# Designing a minibinder for a LytTR family regulator

The target was a LytTR family transcriptional regulator from Eubacteriales.

Target sequence: MKLTIQEDGSVRETEITIRCACLDQRLQKLVGQIRQYGFCLTGYQESRQFQLPLETICYLESIDGKTFLYQEKEVYACHETLAALEPQLIRSGFARISKSCILNIAFLDYVEPLFNHRLKAMLKNGESLIINRNYIEPLRRQLKGDSV

Starting binder sequence: NIEAFFNEVIQRARTAPPSQASAILNEFERMIRRYIERRRRRRRGGGDDDDDDDDDDDDDDDDDDEEAAINTTVDRYMRPVEKMFYRALRRNQ

The two are predicted to dock like this:
Amino acid sequence: MKLTIQEDGSVRETEITIRCACLDQRLQKLVGQIRQYGFCLTGYQESRQFQLPLETICYLESIDGKTFLYQEKEVYACHETLAALEPQLIRSGFARISKSCILNIAFLDYVEPLFNHRLKAMLKNGESLIINRNYIEPLRRQLKGDSV
Amino acid sequence: NIEAFFNEVIQRARTAPPSQASAILNEFERMIRRYIERRRRRRRGGGDDDDDDDDDDDDDDDDDDEEAAINTTVDRYMRPVEKMFYRALRRNQ
């Protein structure tokens, strides 16, 4: 792998260009992590407010109208809805896997079949999530690559 | 109200001995299960215009296996409960 870094004080926005023969799974995960760079979500534990780097968030889940952010060992409340967050998260290597859940693909280990045309998403931290029927095909497209 | 419930989970963990953790979490799971079962009966029973329903269900067409759908929803609700409880319990150590 060749890496070239050029500093130019006139640059207003950092540019990253990837030239590759094949956008394989490992490179796709790197692209997702690059897109998460510099973004944080605001999470709450009781009255305490935290700025959570996007790359540390394993998944988001809505429960009874409340959005929760899950890090590997922690959970935070979030004041944004999944619908409001989805456009930014999809661009940043996350995938909607149900009406109530958005998964960070970087934490996906594997999927396996479930009853009733669903999949079980096994995460690298040992947790599992359910991928509902209508979200399987969008996830597969995103896993193959969603960059143009 | 789900926020009041999560606050109760944290408060119980702050005073709980670690040996009681499983029993307390089983109690919370039973409470969540009863809440979910009651909510599903109201939607099937009709006649109640509850305007506090902010959450869309993902399991609207799987009536043939209602127990599995209830268990899936219970597991989803229990996920933050367990994390909040063990976080508060660890801080007491």

All structures and binding outcomes here were computed predictions, not measurements.

## Trial 1: I10V + D61E + R79A + K83E

Relative to the starting design, I10V + D61E + R79A + K83E was predicted to bind far worse. On binder helix 3, R79 and K83 had lain against target Y70 and formed salt bridges with target E61 and E127, respectively. Binder I10 had touched target E46, while D61 had no stable partner. The variant could not be placed reliably, plausibly because both bridging charges were gone.

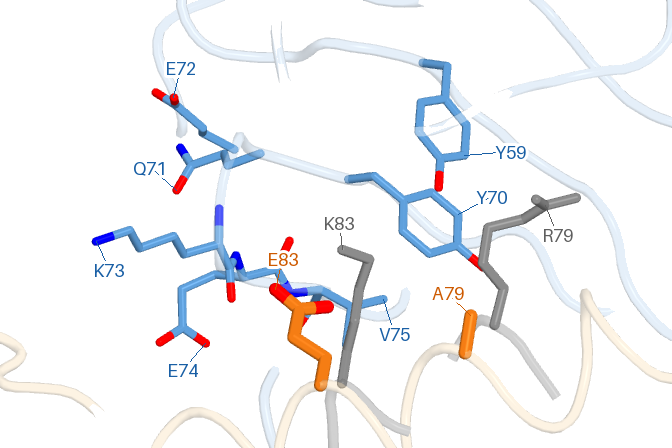
K83E and R79A overlaid on the earlier pose near target Y59, Y70 and V75, with old side chains gray, new ones orange and target residues blue. Each close-up shows one of several predicted models, with close polar atoms joined by dashes; the text goes by what most predictions agree on, which may be fewer bonds.

## Trial 2: R39H + D56W + R79T + R87W

Judged against the starting design, the R39H + D56W + R79T + R87W variant's predicted hold was far looser. Binder R39, R79 and R87 had paired with target D64, E61 and E74, respectively, whereas D56 had no regular contact. No dependable pose emerged, suggesting that these acidic sites needed positive partners.

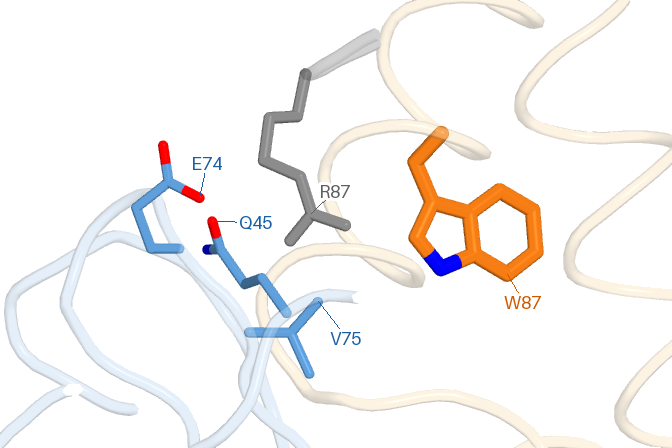
R87W overlaid on the earlier pose, near target Q45, E74 and V75.

## Trial 3: D54A + D58Q + R76Y + R79Y

The modelled interaction suffered with D54A + D58Q + R76Y + R79Y, and the binder sat differently. Its Y79 kept a hydrogen bond to the target S128 backbone but, being neutral, lost the bridge to target E61. Binder Y76 met target I63 and D64, Q58 left target K99, and position 54 stayed unengaged.

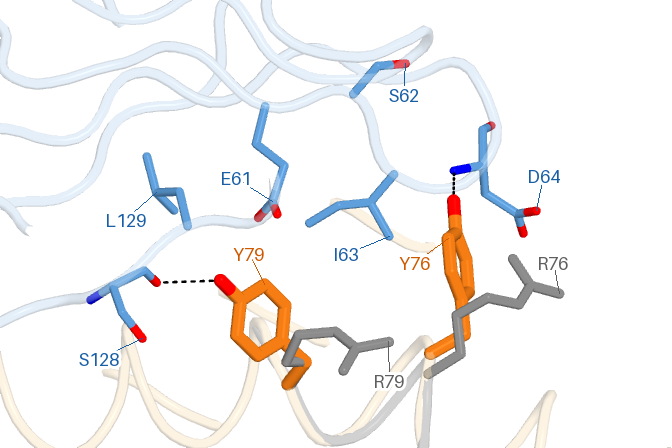
R79Y and R76Y near target E61, I63 and S128, with the old binder overlaid on the new pose.

## Trial 4: D64L

D64L was expected to strengthen the complex. The binder's loop aspartate had lacked a lasting partner, but leucine rested against target N116 and R118, probably offering useful nonpolar surface. Neighboring binder D63 also gained a backbone hydrogen bond with target N116 and a salt bridge to target R133. The change was carried forward.

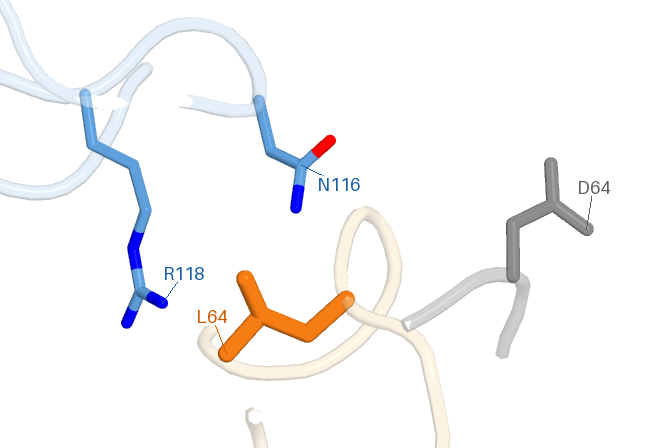
D64L near target N116 and R118, with the old binder overlaid on the new pose.

## Trial 5: I10F + R76Q

If I10F + R76Q went ahead, the best design so far was predicted to remain the better binder. Binder F10 still touched target E46. Binder R76 had contacted target E61, I63 and S100 and hydrogen-bonded to the S62 backbone, whereas the shorter glutamine only grazed this patch. Neither change could be blamed alone.

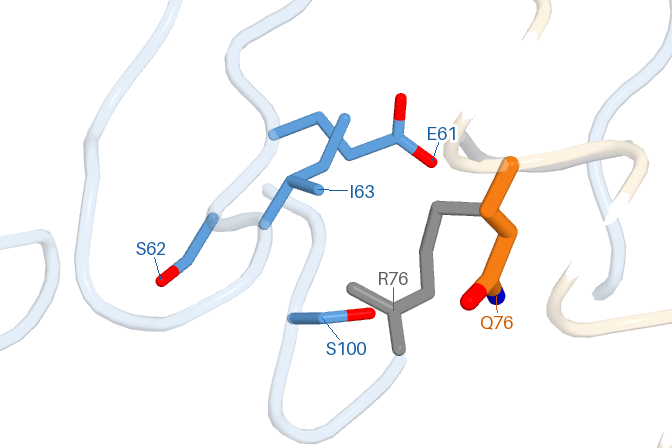
R76Q near target E61, S62, I63 and S100.

## Trial 6: D57E

When D57E was applied, binding was expected to persist about unchanged. Binder D57 had leaned on target K99, which glutamate only brushed. The loop kept its charge, and that particular contact apparently mattered little.

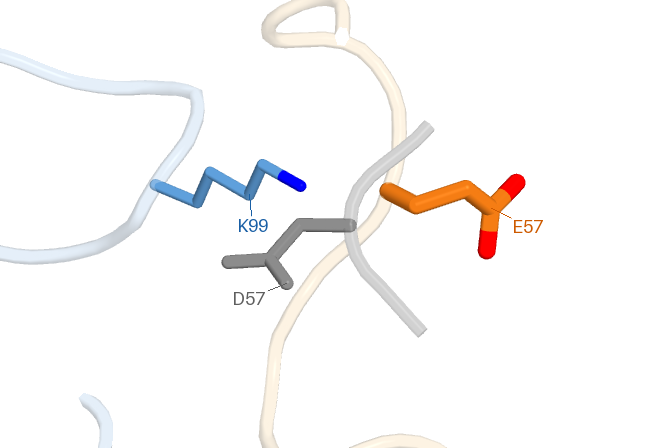
D57E beside target K99.

## Trial 7: E3D

Relative to the best design so far, E3D was predicted to bind about the same. The shorter acid on binder helix 1 preserved the salt bridge to target K66, so either length seemed adequate.

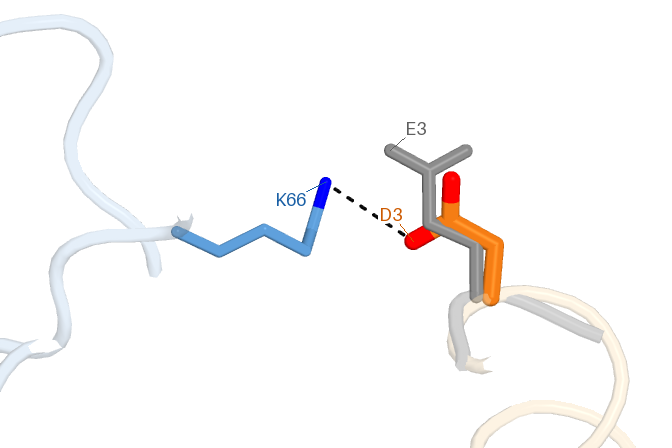
E3D beside target K66.

## Trial 8: K83R + R91E

Judged against the best design so far, the K83R + R91E variant's computed hold was firmer. Binder R83 retained lysine's bridge to target E127 and, with its broader hydrogen-bonding head, reached the backbones of target Q71, E72 and E74. Binder E91 turned a likely repulsion from target R48 into a salt bridge, although it approached the target's acidic E46. Either change could have helped, and both were kept.

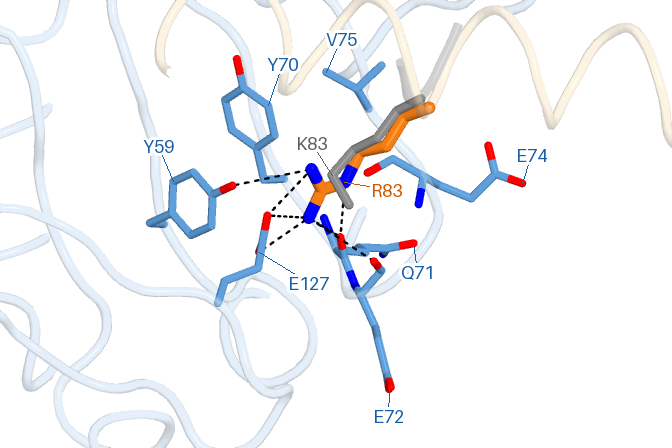
K83R among target Y70, Q71, E72, E74 and E127.

## Trial 9: R14N + T72Y + R87N + R90N

With R14N + T72Y + R87N + R90N, the predicted interaction suffered greatly and the pose shifted. Binder R14 and R87 had formed salt bridges with target E46, and R90 with target E74. New hydrogen bonds, from binder N87 to target K73 and E74 and from binder Y72 to target N132, apparently could not replace those charge pairs.

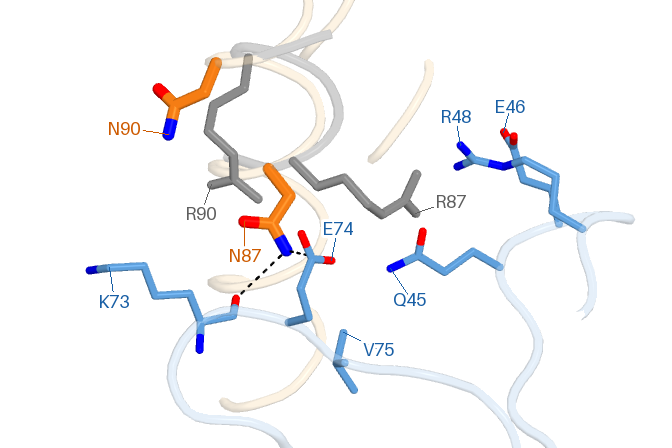
R87N and R90N near target E46, K73 and E74.

## Trial 10: E3Q + P80A + R83Y + E91I

E3Q + P80A + R83Y + E91I was expected to weaken the complex severely. The changes removed the charges paired with target K66, E127 and R48, along with the proline nestled against target I63, Y70 and V75. No trustworthy pose remained to show which loss mattered most.

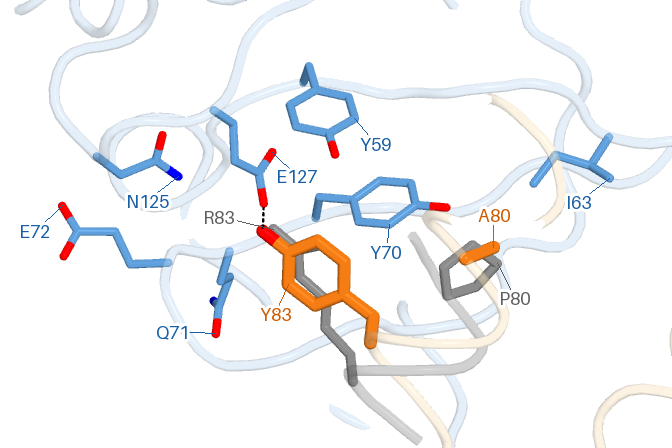
R83Y and P80A near target I63, Y70 and E127.

## Trial 11: F6E + D60E + T72I + M84L

If F6E + D60E + T72I + M84L went ahead, the best design so far was predicted to be outperformed. Binder D60 had been unengaged, but E60 hydrogen-bonded with target K99, R118 and N132, perhaps helped by its extra length. Binder E6 stayed against target F68 and added a salt bridge to K66.

The more hydrophobic binder I72 touched target F115 as well as I130, while L84 preserved the contact with target V75. All four changes were carried forward, their separate contributions unresolved.

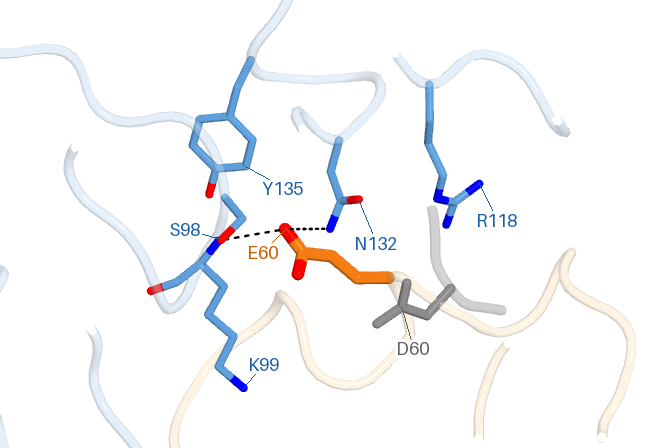
D60E near target K99, R118 and N132.

## Trial 12: D63A + R83N

When D63A + R83N was applied, binding was expected to weaken sharply, and the pose changed. Binder A63 lost aspartate's bridges to target R118 and R133. Binder N83 still reached target E74 and V75 but lacked arginine's backbone network and bridge to target E127. Both replacements were smaller and uncharged, a likely handicap at these polar sites.

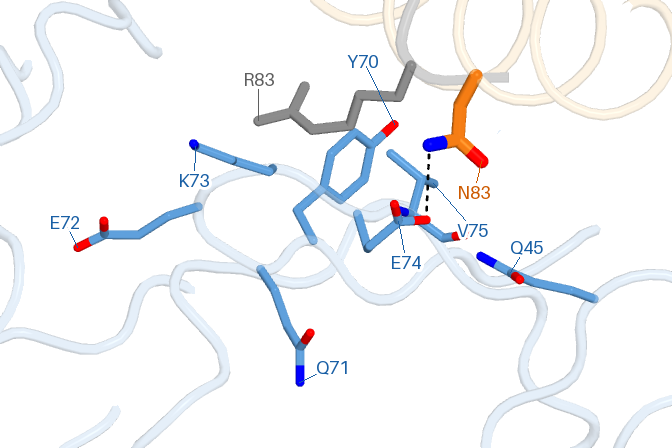
R83N near target Y70, E74 and V75.

## Trial 13: I2S + R39H + E60F + D63W

Relative to the best design so far, I2S + R39H + E60F + D63W was predicted to bind much worse. The binder's new aromatics found no stable partners, seemingly ill suited to the basic patch of target K99, R118 and R133. Binder S2 gave up isoleucine's packing against target I63, D64 and F68, and H39 lost the bridge to target D64.

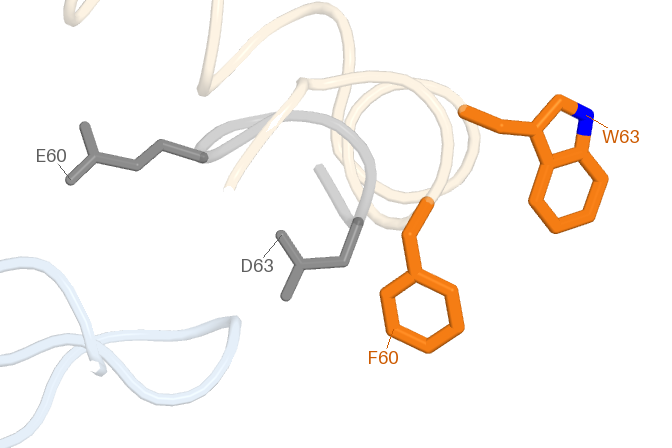
E60F and D63W, with the old binder overlaid on the new pose and no target residue near enough to draw.

## Trial 14: R14S + R76Q

Judged against the best design so far, the R14S + R76Q variant's modelled hold was about as firm. Binder R14 had only skimmed target E46. Binder Q76 still touched target E61, without arginine's salt bridge or its bond to target S62. This tolerance suggested that trial 5's loss involved I10F or the different surrounding sequence.

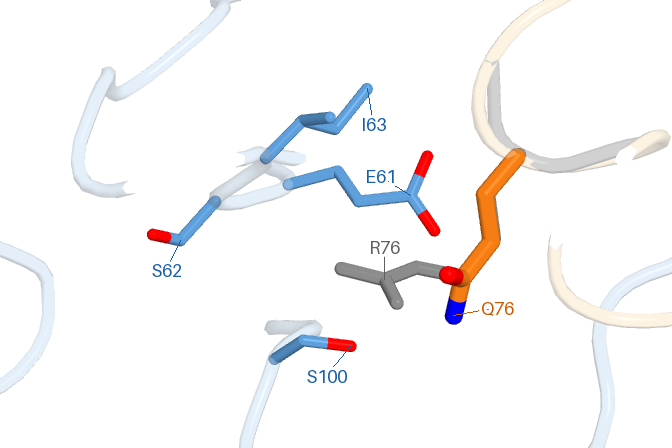
R76Q beside target E61 and S62.

## Trial 15: R39Y + R79S

The predicted interaction suffered heavily with R39Y + R79S, and no reliable placement was found. Neither replacement could supply the charge that had paired with target D64 or E61, and serine was probably too short to lie along target Y59 and Y70. Every variant lacking binder R79 fared worse, though none changed it alone.

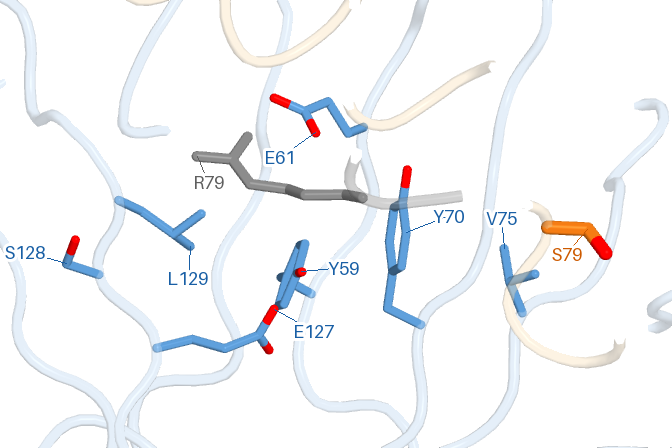
R79S overlaid on the earlier pose, near target Y59, E61, Y70 and S128.

## Trial 16: D53A + R76A

D53A + R76A was expected to leave the complex about as strong as before. Binder position 53 had no persistent contact in either form. Binder A76 lost arginine's bonds to target E61 and S62, while binder D61 gained a possibly compensating bridge to target R118. The changes were not kept.

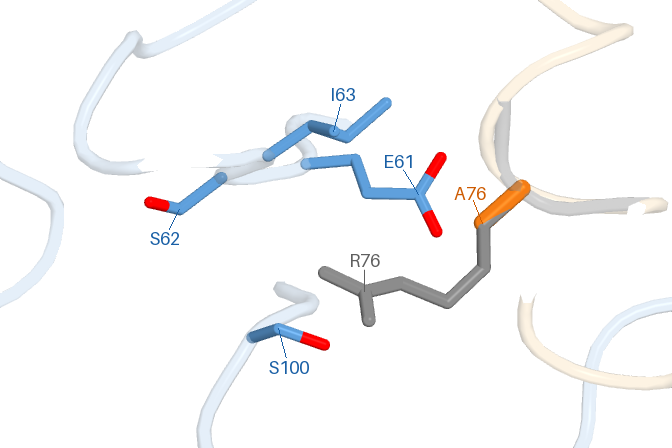
R76A near target E61, S62 and I63.

## The final design

The best design came from trial 11 and carried F6E + D60E + D64L + T72I + K83R + M84L + R91E. It was predicted to bind far better than the start, with a confidently modelled interface.

Final binder sequence: NIEAFENEVIQRARTAPPSQASAILNEFERMIRRYIERRRRRRRGGGDDDDDDDDDDDDEDDDLDEEAAINITVDRYMRPVERLFYRALRENQ

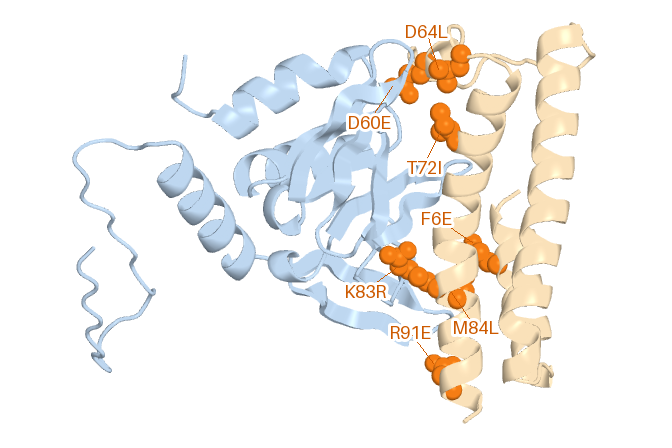
The final complex, with the target pale blue, the binder pale orange and side chains that differ from the start as orange spheres.

## What this target wanted

On binder helix 3, the predictions favored long, positive side chains: R79 at target E61 and Y70, R83 at target E127 and the backbone around E72, and R87 and R90 at target E74. Binder R39 similarly paired with target D64.

Elsewhere they favored acids facing target bases: binder positions 3 and 6 at K66, E91 at R48, and loop residues E60 and D63 at K99, R118 and R133. Nonpolar binder I2, L64, I72, P80 and L84 supplied packing, though only D64L showed a benefit in isolation.

Binder positions 3 and 57 accepted either acid, and positions 14, 53 and 76 tolerated neutral residues in the final design. The predictions argued against replacing the central arginines or the engaged loop acids with small, neutral or aromatic side chains, although that evidence came from combined changes.